Engineer: The target is the pectinesterase inhibitor from Corchorus olitorius: MVCTQRYDNALYALNMTAIPAFDEKNYYEAYHAVSIAGHCATTCNDVCNEGGLTMFQQHNNEIYAFTSVVQSLLIKLVPADQL

The starting nanobody, numbered sequentially along its chain, is: EVQLQESGGGLVQAGGSLRLSCAASGRTSSILVVGWFRQAPGKEREFVAEIFWNVDITYYADSVKGRFTISRDNAKNTVYLQMNSLKPEDTAVYYCAAKEMGPGGVRYWGQGTQVTVSS

Predicted structure:
Amino acid sequence: MVCTQRYDNALYALNMTAIPAFDEKNYYEAYHAVSIAGHCATTCNDVCNEGGLTMFQQHNNEIYAFTSVVQSLLIKLVPADQL
Amino acid sequence: EVQLQESGGGLVQAGGSLRLSCAASGRTSSILVVGWFRQAPGKEREFVAEIFWNVDITYYADSVKGRFTISRDNAKNTVYLQMNSLKPEDTAVYYCAAKEMGPGGVRYWGQGTQVTVSS
Repeated sequence: MVCTQRYDNALYALNMTAIPAFDEKNYYEAYHAVSIAGHCATTCNDVCNEGGLTMFQQHNNEIYAFTSVVQSLLIKLVPADQL
Repeated sequence: EVQLQESGGGLVQAGGSLRLSCAASGRTSSILVVGWFRQAPGKEREFVAEIFWNVDITYYADSVKGRFTISRDNAKNTVYLQMNSLKPEDTAVYYCAAKEMGPGGVRYWGQGTQVTVSS
């Protein structure tokens, strides 16, 4: 059970929450959901590094970099009064 | 500018229970996740459990799975840690921490609350 739950939750957040929210112009919800995915990648690295398992580190870094870019674009669309 | 206030710590005998509370205030709409960490004397601070602010996704450290439960009360902006079947090894200062949405999200920490489990 190293990172499976975190990856599953990240994929759900992106596919089932962020994308539909973006399509509905609910940019706060999309931003929050993308943030979930980024957090899960970061904490998966923490868990794997503590156990000496570095094989997922590259994938986790790529996921985090991707979500960071998406977040930097989405934040421009989120109404200021929701932050 | 999220402020966190822990409460509920104390002295309890092994096998007993405690419930910790973490009340959040300030810009709570920016919170992504709230977690509990603990630090025993002479040891590094370690992750205990976390819950996302707007969804019921939780994660636990292996050492506490099945004994601790994290939960949230949205109306009170409060996160709880129910700690059952406590062991002397659970003795530590417990810290609440909140992480904001966004890349490189900043963490805010509470002041900590002491939990002491006696044999």

Analyst: All structures and outcomes here are computed predictions, not experimental measurements.

Engineer: Is the binder mutant with Phe52Leu and Tyr59Ala an upgrade or a downgrade?

Analyst: A predicted downgrade. Leu52 keeps target Ile36 but loses His39. Ala59 gives up tyrosine's hydrogen bond to target Asn9 and its packing against Gln5, Arg6 and Cys40. Losing either aromatic ring could explain the decline.

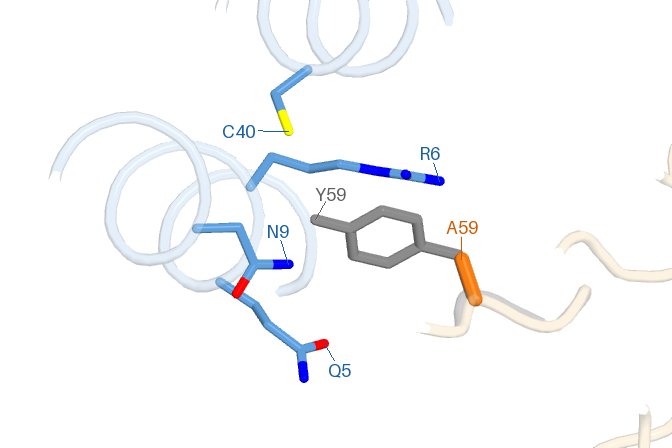
Tyr59Ala, with the old side chain gray, the new one orange, and target Gln5, Arg6, Asn9 and Cys40 blue. Each close-up shows one of several predicted models, with close polar atoms joined by dashes; the text counts only contacts that most of the models share.

Engineer: How do Val55Ile and Gly102Ile affect recognition of the target?

Analyst: Predicted recognition suffers. Position 55 loses a faint contact with target Ile36. Gly102's backbone hydrogen bond to target Ser35 disappears, and Ile102 only grazes target Tyr31. A branched side chain may fit this loop poorly, though neither mutation is isolated.

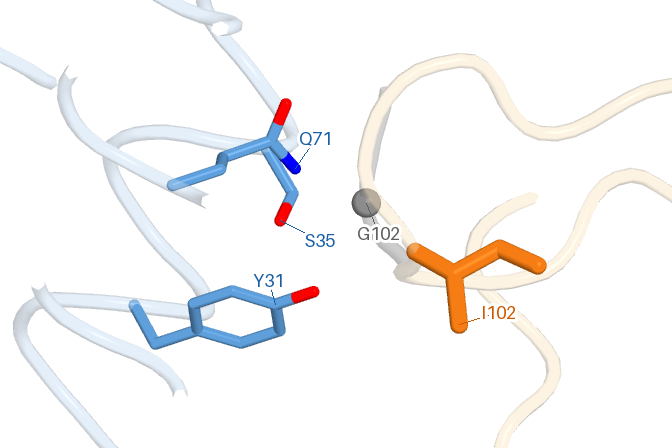
Gly102Ile, with target Tyr31, Ser35 and Gln71.

Engineer: With Ile31Gln and Gly104Phe as the only differences, would binding remain the same?

Analyst: No, it is predicted to fall sharply. In the parent sequence, Ile31 brushes target His32 and Gly104's backbone hydrogen-bonds to target Tyr64. The mutant cannot be placed reliably, so its contacts offer no explanation.

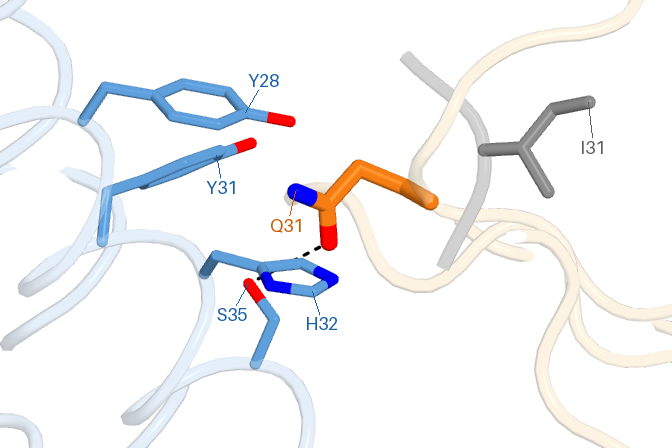
Ile31Gln, with target Tyr28, Tyr31, His32 and Ser35.

Engineer: Is Leu32Ile harmful or helpful to the complex?

Analyst: Harmful, in the prediction. Both isomers rest against target His32, Ser35, Ile36 and His39. Elsewhere, binder Met101 loses target Ser35 while binder Glu50 gains a salt bridge to target Arg6, among other shifts. These mixed changes don't clearly explain the decline.

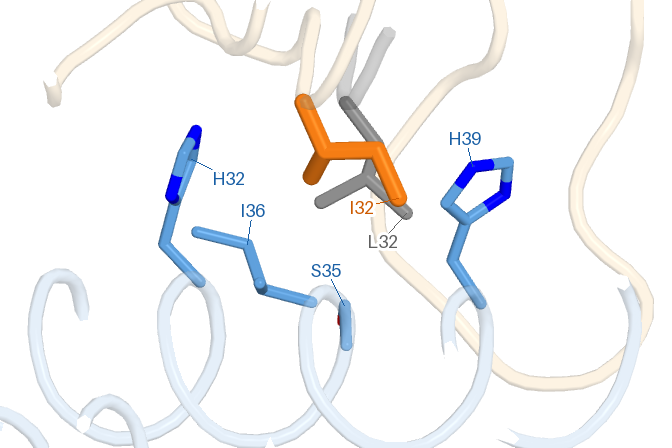
Leu32Ile, with target His32, Ser35, Ile36 and His39.

Engineer: Are Val33Ser and Pro103Thr bad news for binding?

Analyst: Yes, very bad news, as modelled. Val33 lightly contacts target His39, and Pro103 sits against target Ser68 and Gln71. Both become polar, but without a dependable arrangement for the mutant, the cause stays open.

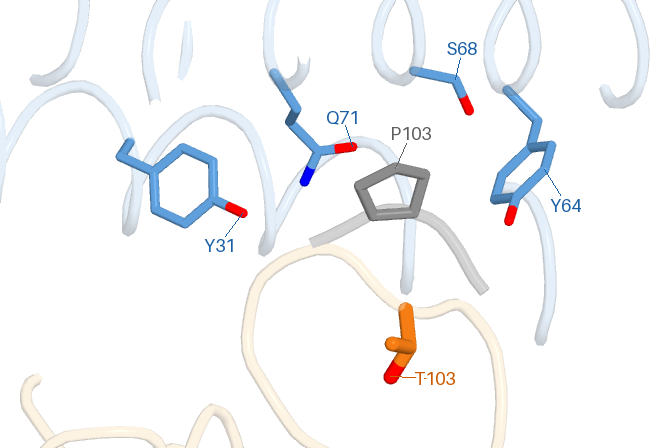
Pro103Thr laid onto the parent sequence's pose, with target Tyr31, Tyr64, Ser68 and Gln71.

Engineer: Is Thr58Asp with Gly102Tyr an upgrade or a downgrade?

Analyst: A computed downgrade. Position 58 skims target Gln5 either way. Tyr102 leans on target Tyr31 but loses glycine's backbone bond to target Ser35. Binder Met101 gains backbone bonds, yet binder Leu32 loses packing and Asn54 a hydrogen bond at target His32, which may outweigh the gains.

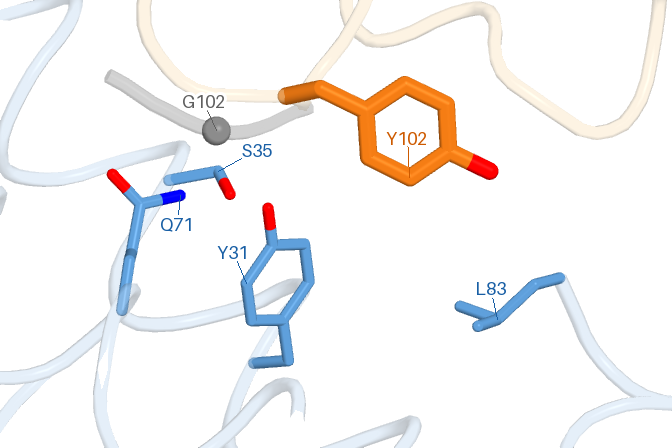
Gly102Tyr, with target Tyr31, Ser35, Gln71 and Leu83.

Engineer: What does Asn54Leu do to recognition?

Analyst: Predicted recognition improves, and this mutant becomes the parent sequence. Asn54, in CDR2, hydrogen-bonds to target Tyr28 and His32, whereas leucine packs against both. Those rings plausibly suit a nonpolar neighbour of this shape, which also costs less to remove from water than an amide.

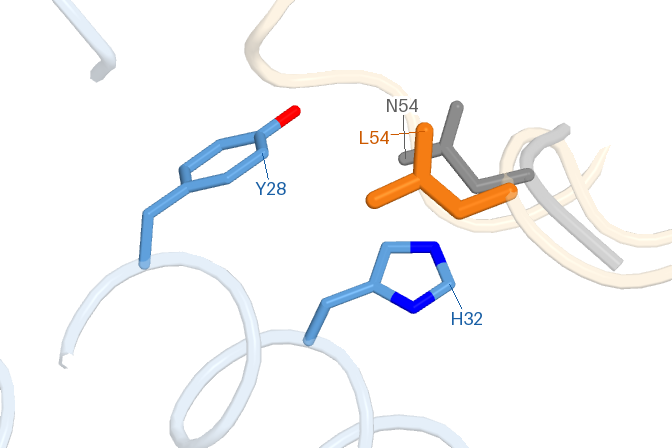
Asn54Leu, with target Tyr28 and His32.

Engineer: Would binding stay the same with Leu54Met and Pro103Gly?

Analyst: No, a large decrease is predicted. Met54 keeps target His32 but loses Tyr28. Gly103 gives up target Ser68 and Gln71, and its neighbours lose their backbone bonds to target Ser35 and Tyr64. Three consecutive glycines may leave CDR3 too flexible, though either mutation could contribute.

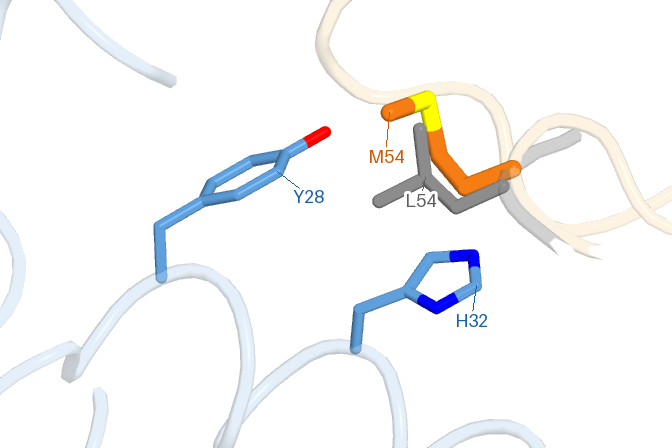
Leu54Met, with target Tyr28 and His32.

Engineer: Do Leu32Ile and Glu50Arg help or harm the complex?

Analyst: They are predicted to harm it severely, leaving no trustworthy placement. Leu32Ile is already unfavorable alone. Glu50Arg reverses the charge of a residue that hydrogen-bonds to target His39 and lies within reach of target Arg6, so repulsion may add to the damage.

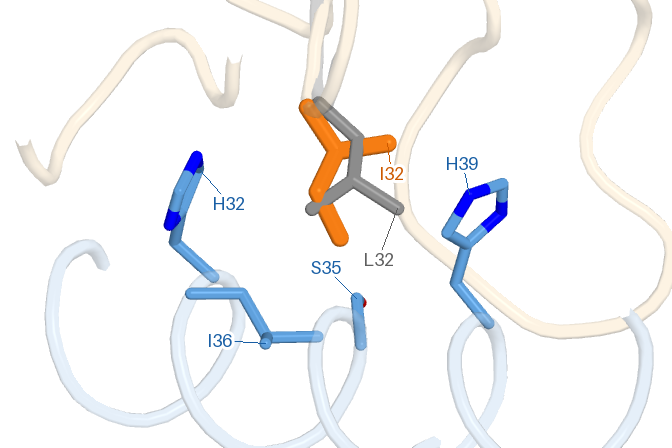
Leu32Ile laid onto the parent sequence's pose, with target His32, Ser35, Ile36 and His39.

Engineer: Is Glu50Ser with Leu54Ala bad news?

Analyst: Yes, predicted binding is far worse, and the docking is uncertain. The shorter side chains probably cannot keep Glu50's bond to target His39 or Leu54's cover of target Tyr28 and His32. Their separate effects are unknown.

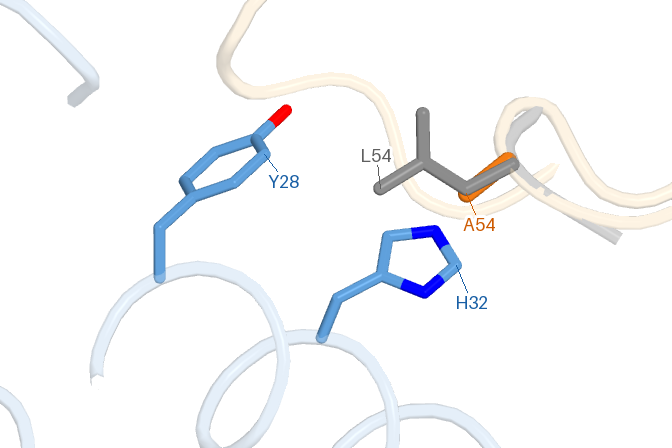
Leu54Ala laid onto the parent sequence's pose, with target Tyr28 and His32.

Engineer: Is Lys99Glu an upgrade or a downgrade?

Analyst: A predicted downgrade. Both residues hydrogen-bond to target His39. Despite some new contacts elsewhere, binder Ile57 loses target Asn9, and binder Gly104 its bond to target Tyr64. The charge reversal may therefore act indirectly.

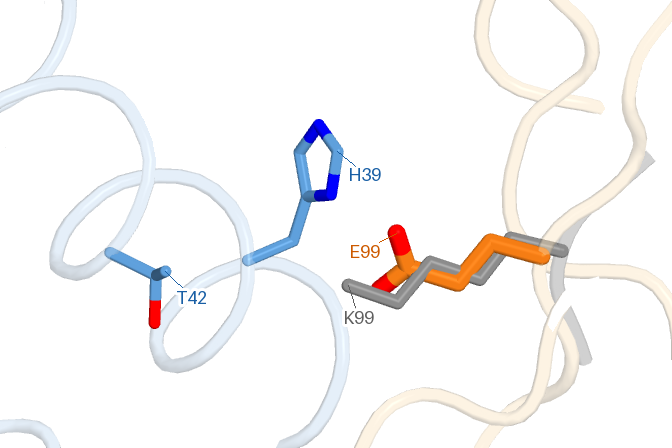
Lys99Glu, with target His39 and Thr42.

Engineer: How does recognition respond to Leu54Phe and Gly102Arg?

Analyst: It suffers greatly in the prediction. Phe54 only brushes target Tyr28 and His32, and Arg102 loses the backbone bond to target Ser35. Binder Arg27 and Ser29 also lose their bonds to target Leu83, Tyr28 and Gln82. Either bulkier residue might be shifting the binder.

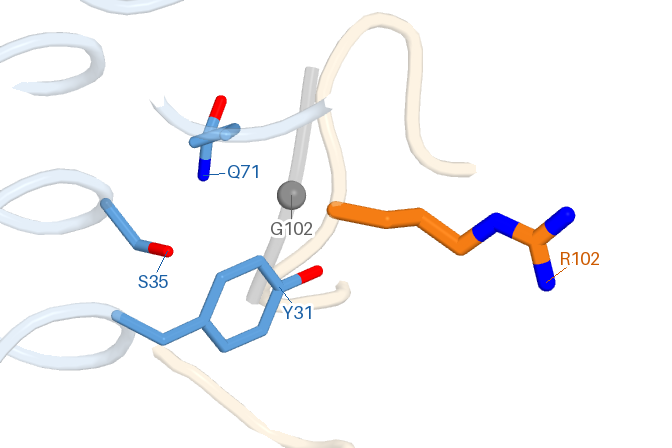
Gly102Arg, with target Tyr31, Ser35 and Gln71.

Engineer: If Tyr59Glu and Gly102Pro were the only differences, would binding remain the same?

Analyst: No, it is predicted to increase, and both join the parent sequence. Glu59 keeps the bond to target Asn9 without tyrosine's packing, while Pro102 only skirts target Tyr31, Ser35 and Gln71. CDR3 loses several contacts, but binder Leu32 and Leu54 gain backbone bonds to target His32, and Leu54 reaches target Glu29. The pair may seat the binder better on that helix.

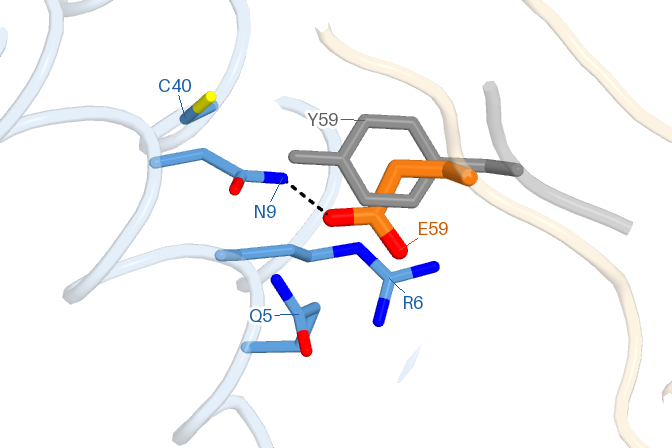
Tyr59Glu, with target Gln5, Arg6, Asn9 and Cys40.

Engineer: Are Leu54Tyr and Glu59Tyr harmful or helpful?

Analyst: Very harmful, as computed, with no credible docking. Leu54 fits against target Tyr28, Glu29 and His32, and Glu59 bonds to target Asn9. Earlier designs accommodate Tyr59, so suspicion falls on the large ring at 54, although this pair cannot prove it.

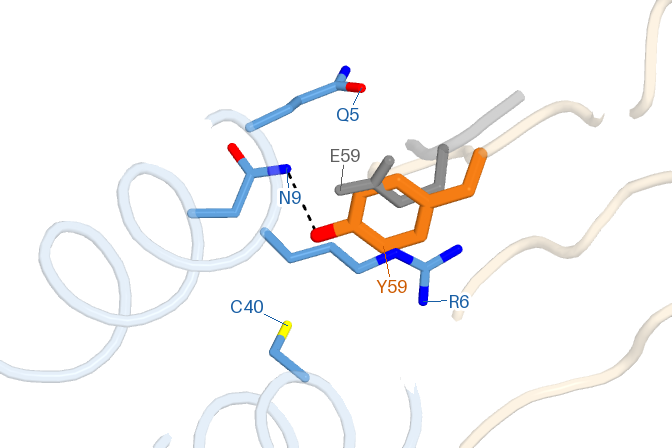
Glu59Tyr, with target Gln5, Arg6, Asn9 and Cys40.

Engineer: Are Lys99Asn and Glu100Pro bad news for binding?

Analyst: No, they are predicted good news, and both enter the parent sequence. Position 99 stays marginal at target His39, and 100 has no stable contact before or after. However, binder Pro102 gains a backbone bond to target Tyr31, binder Pro103 trades target Ser35 and Gly38 for Ile75, and binder Ser29 settles against target Gln82. This suggests a reshaped, perhaps stiffer CDR3.

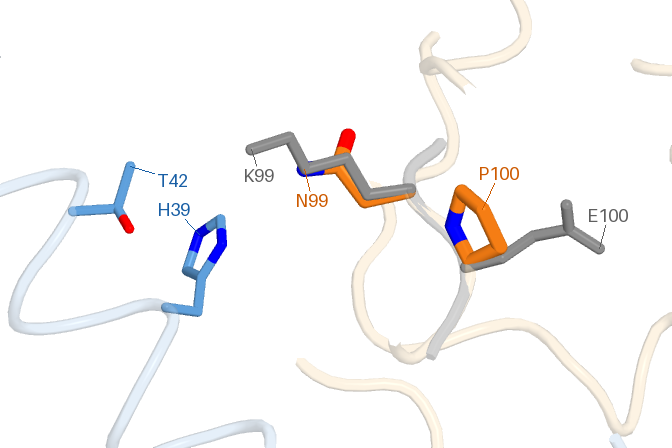
Lys99Asn and Glu100Pro, with target His39 and Thr42.

Engineer: What is the effect of Ser29His and Ser30Tyr on recognition?

Analyst: Modelled recognition suffers badly. His29 keeps the backbone bond to target Tyr28 but loses serine's packing and hydrogen bond at target Gln82. Tyr30 gains both kinds of contact with target Leu83, yet binder Thr58 loses target Gln5 and binder Pro103 loses target Ile75. The added bulk may displace the other loops.

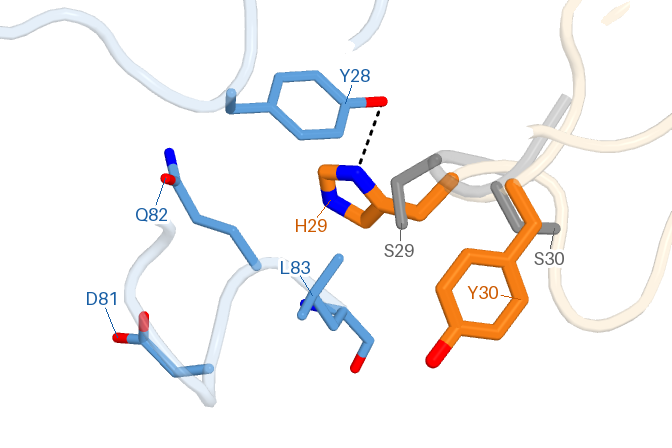
Ser29His and Ser30Tyr, with target Tyr28, Asp81, Gln82 and Leu83.

Engineer: Which design is best overall?

Analyst: The one carrying Asn54Leu, Tyr59Glu, Lys99Asn, Glu100Pro and Gly102Pro, which has a confidently modelled interface and far better predicted binding than the start: EVQLQESGGGLVQAGGSLRLSCAASGRTSSILVVGWFRQAPGKEREFVAEIFWLVDITEYADSVKGRFTISRDNAKNTVYLQMNSLKPEDTAVYYCAANPMPPGGVRYWGQGTQVTVSS

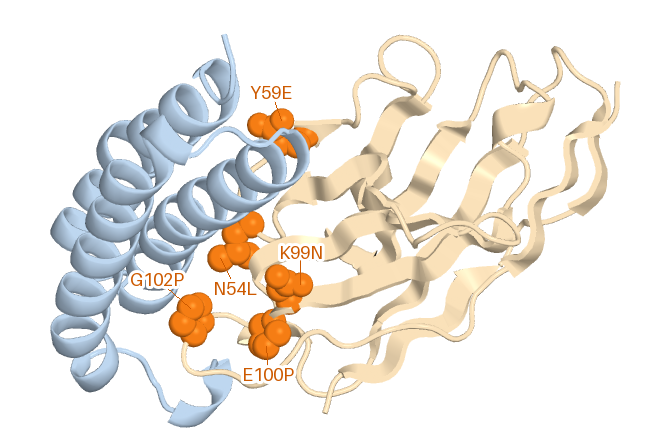
The final complex, with the target pale blue, the binder pale orange and the mutated side chains as orange spheres.

Engineer: What does this target want from a binder?

Analyst: The predictions favor nonpolar cover of the target helix from Tyr28 to His39, supplied by binder Leu32, Phe52, Leu54, Val55 and Met101. Single mutations support leucine over isoleucine at 32 and over asparagine at 54. Polar contacts surround this patch: binder Glu50 bonds to target His39, binder Glu59 to target Asn9, and binder Arg27 and Ser29 to the target's C-terminal backbone. In CDR3, they favor Asn99 with prolines at 100, 102 and 103.

They disfavor glutamate at binder position 99. On the evidence of paired mutations only, they also disfavor replacing Glu50 or Pro103, swapping Leu54 for alanine, methionine or an aromatic residue, and placing bulky side chains at 29, 30, 102 or 104.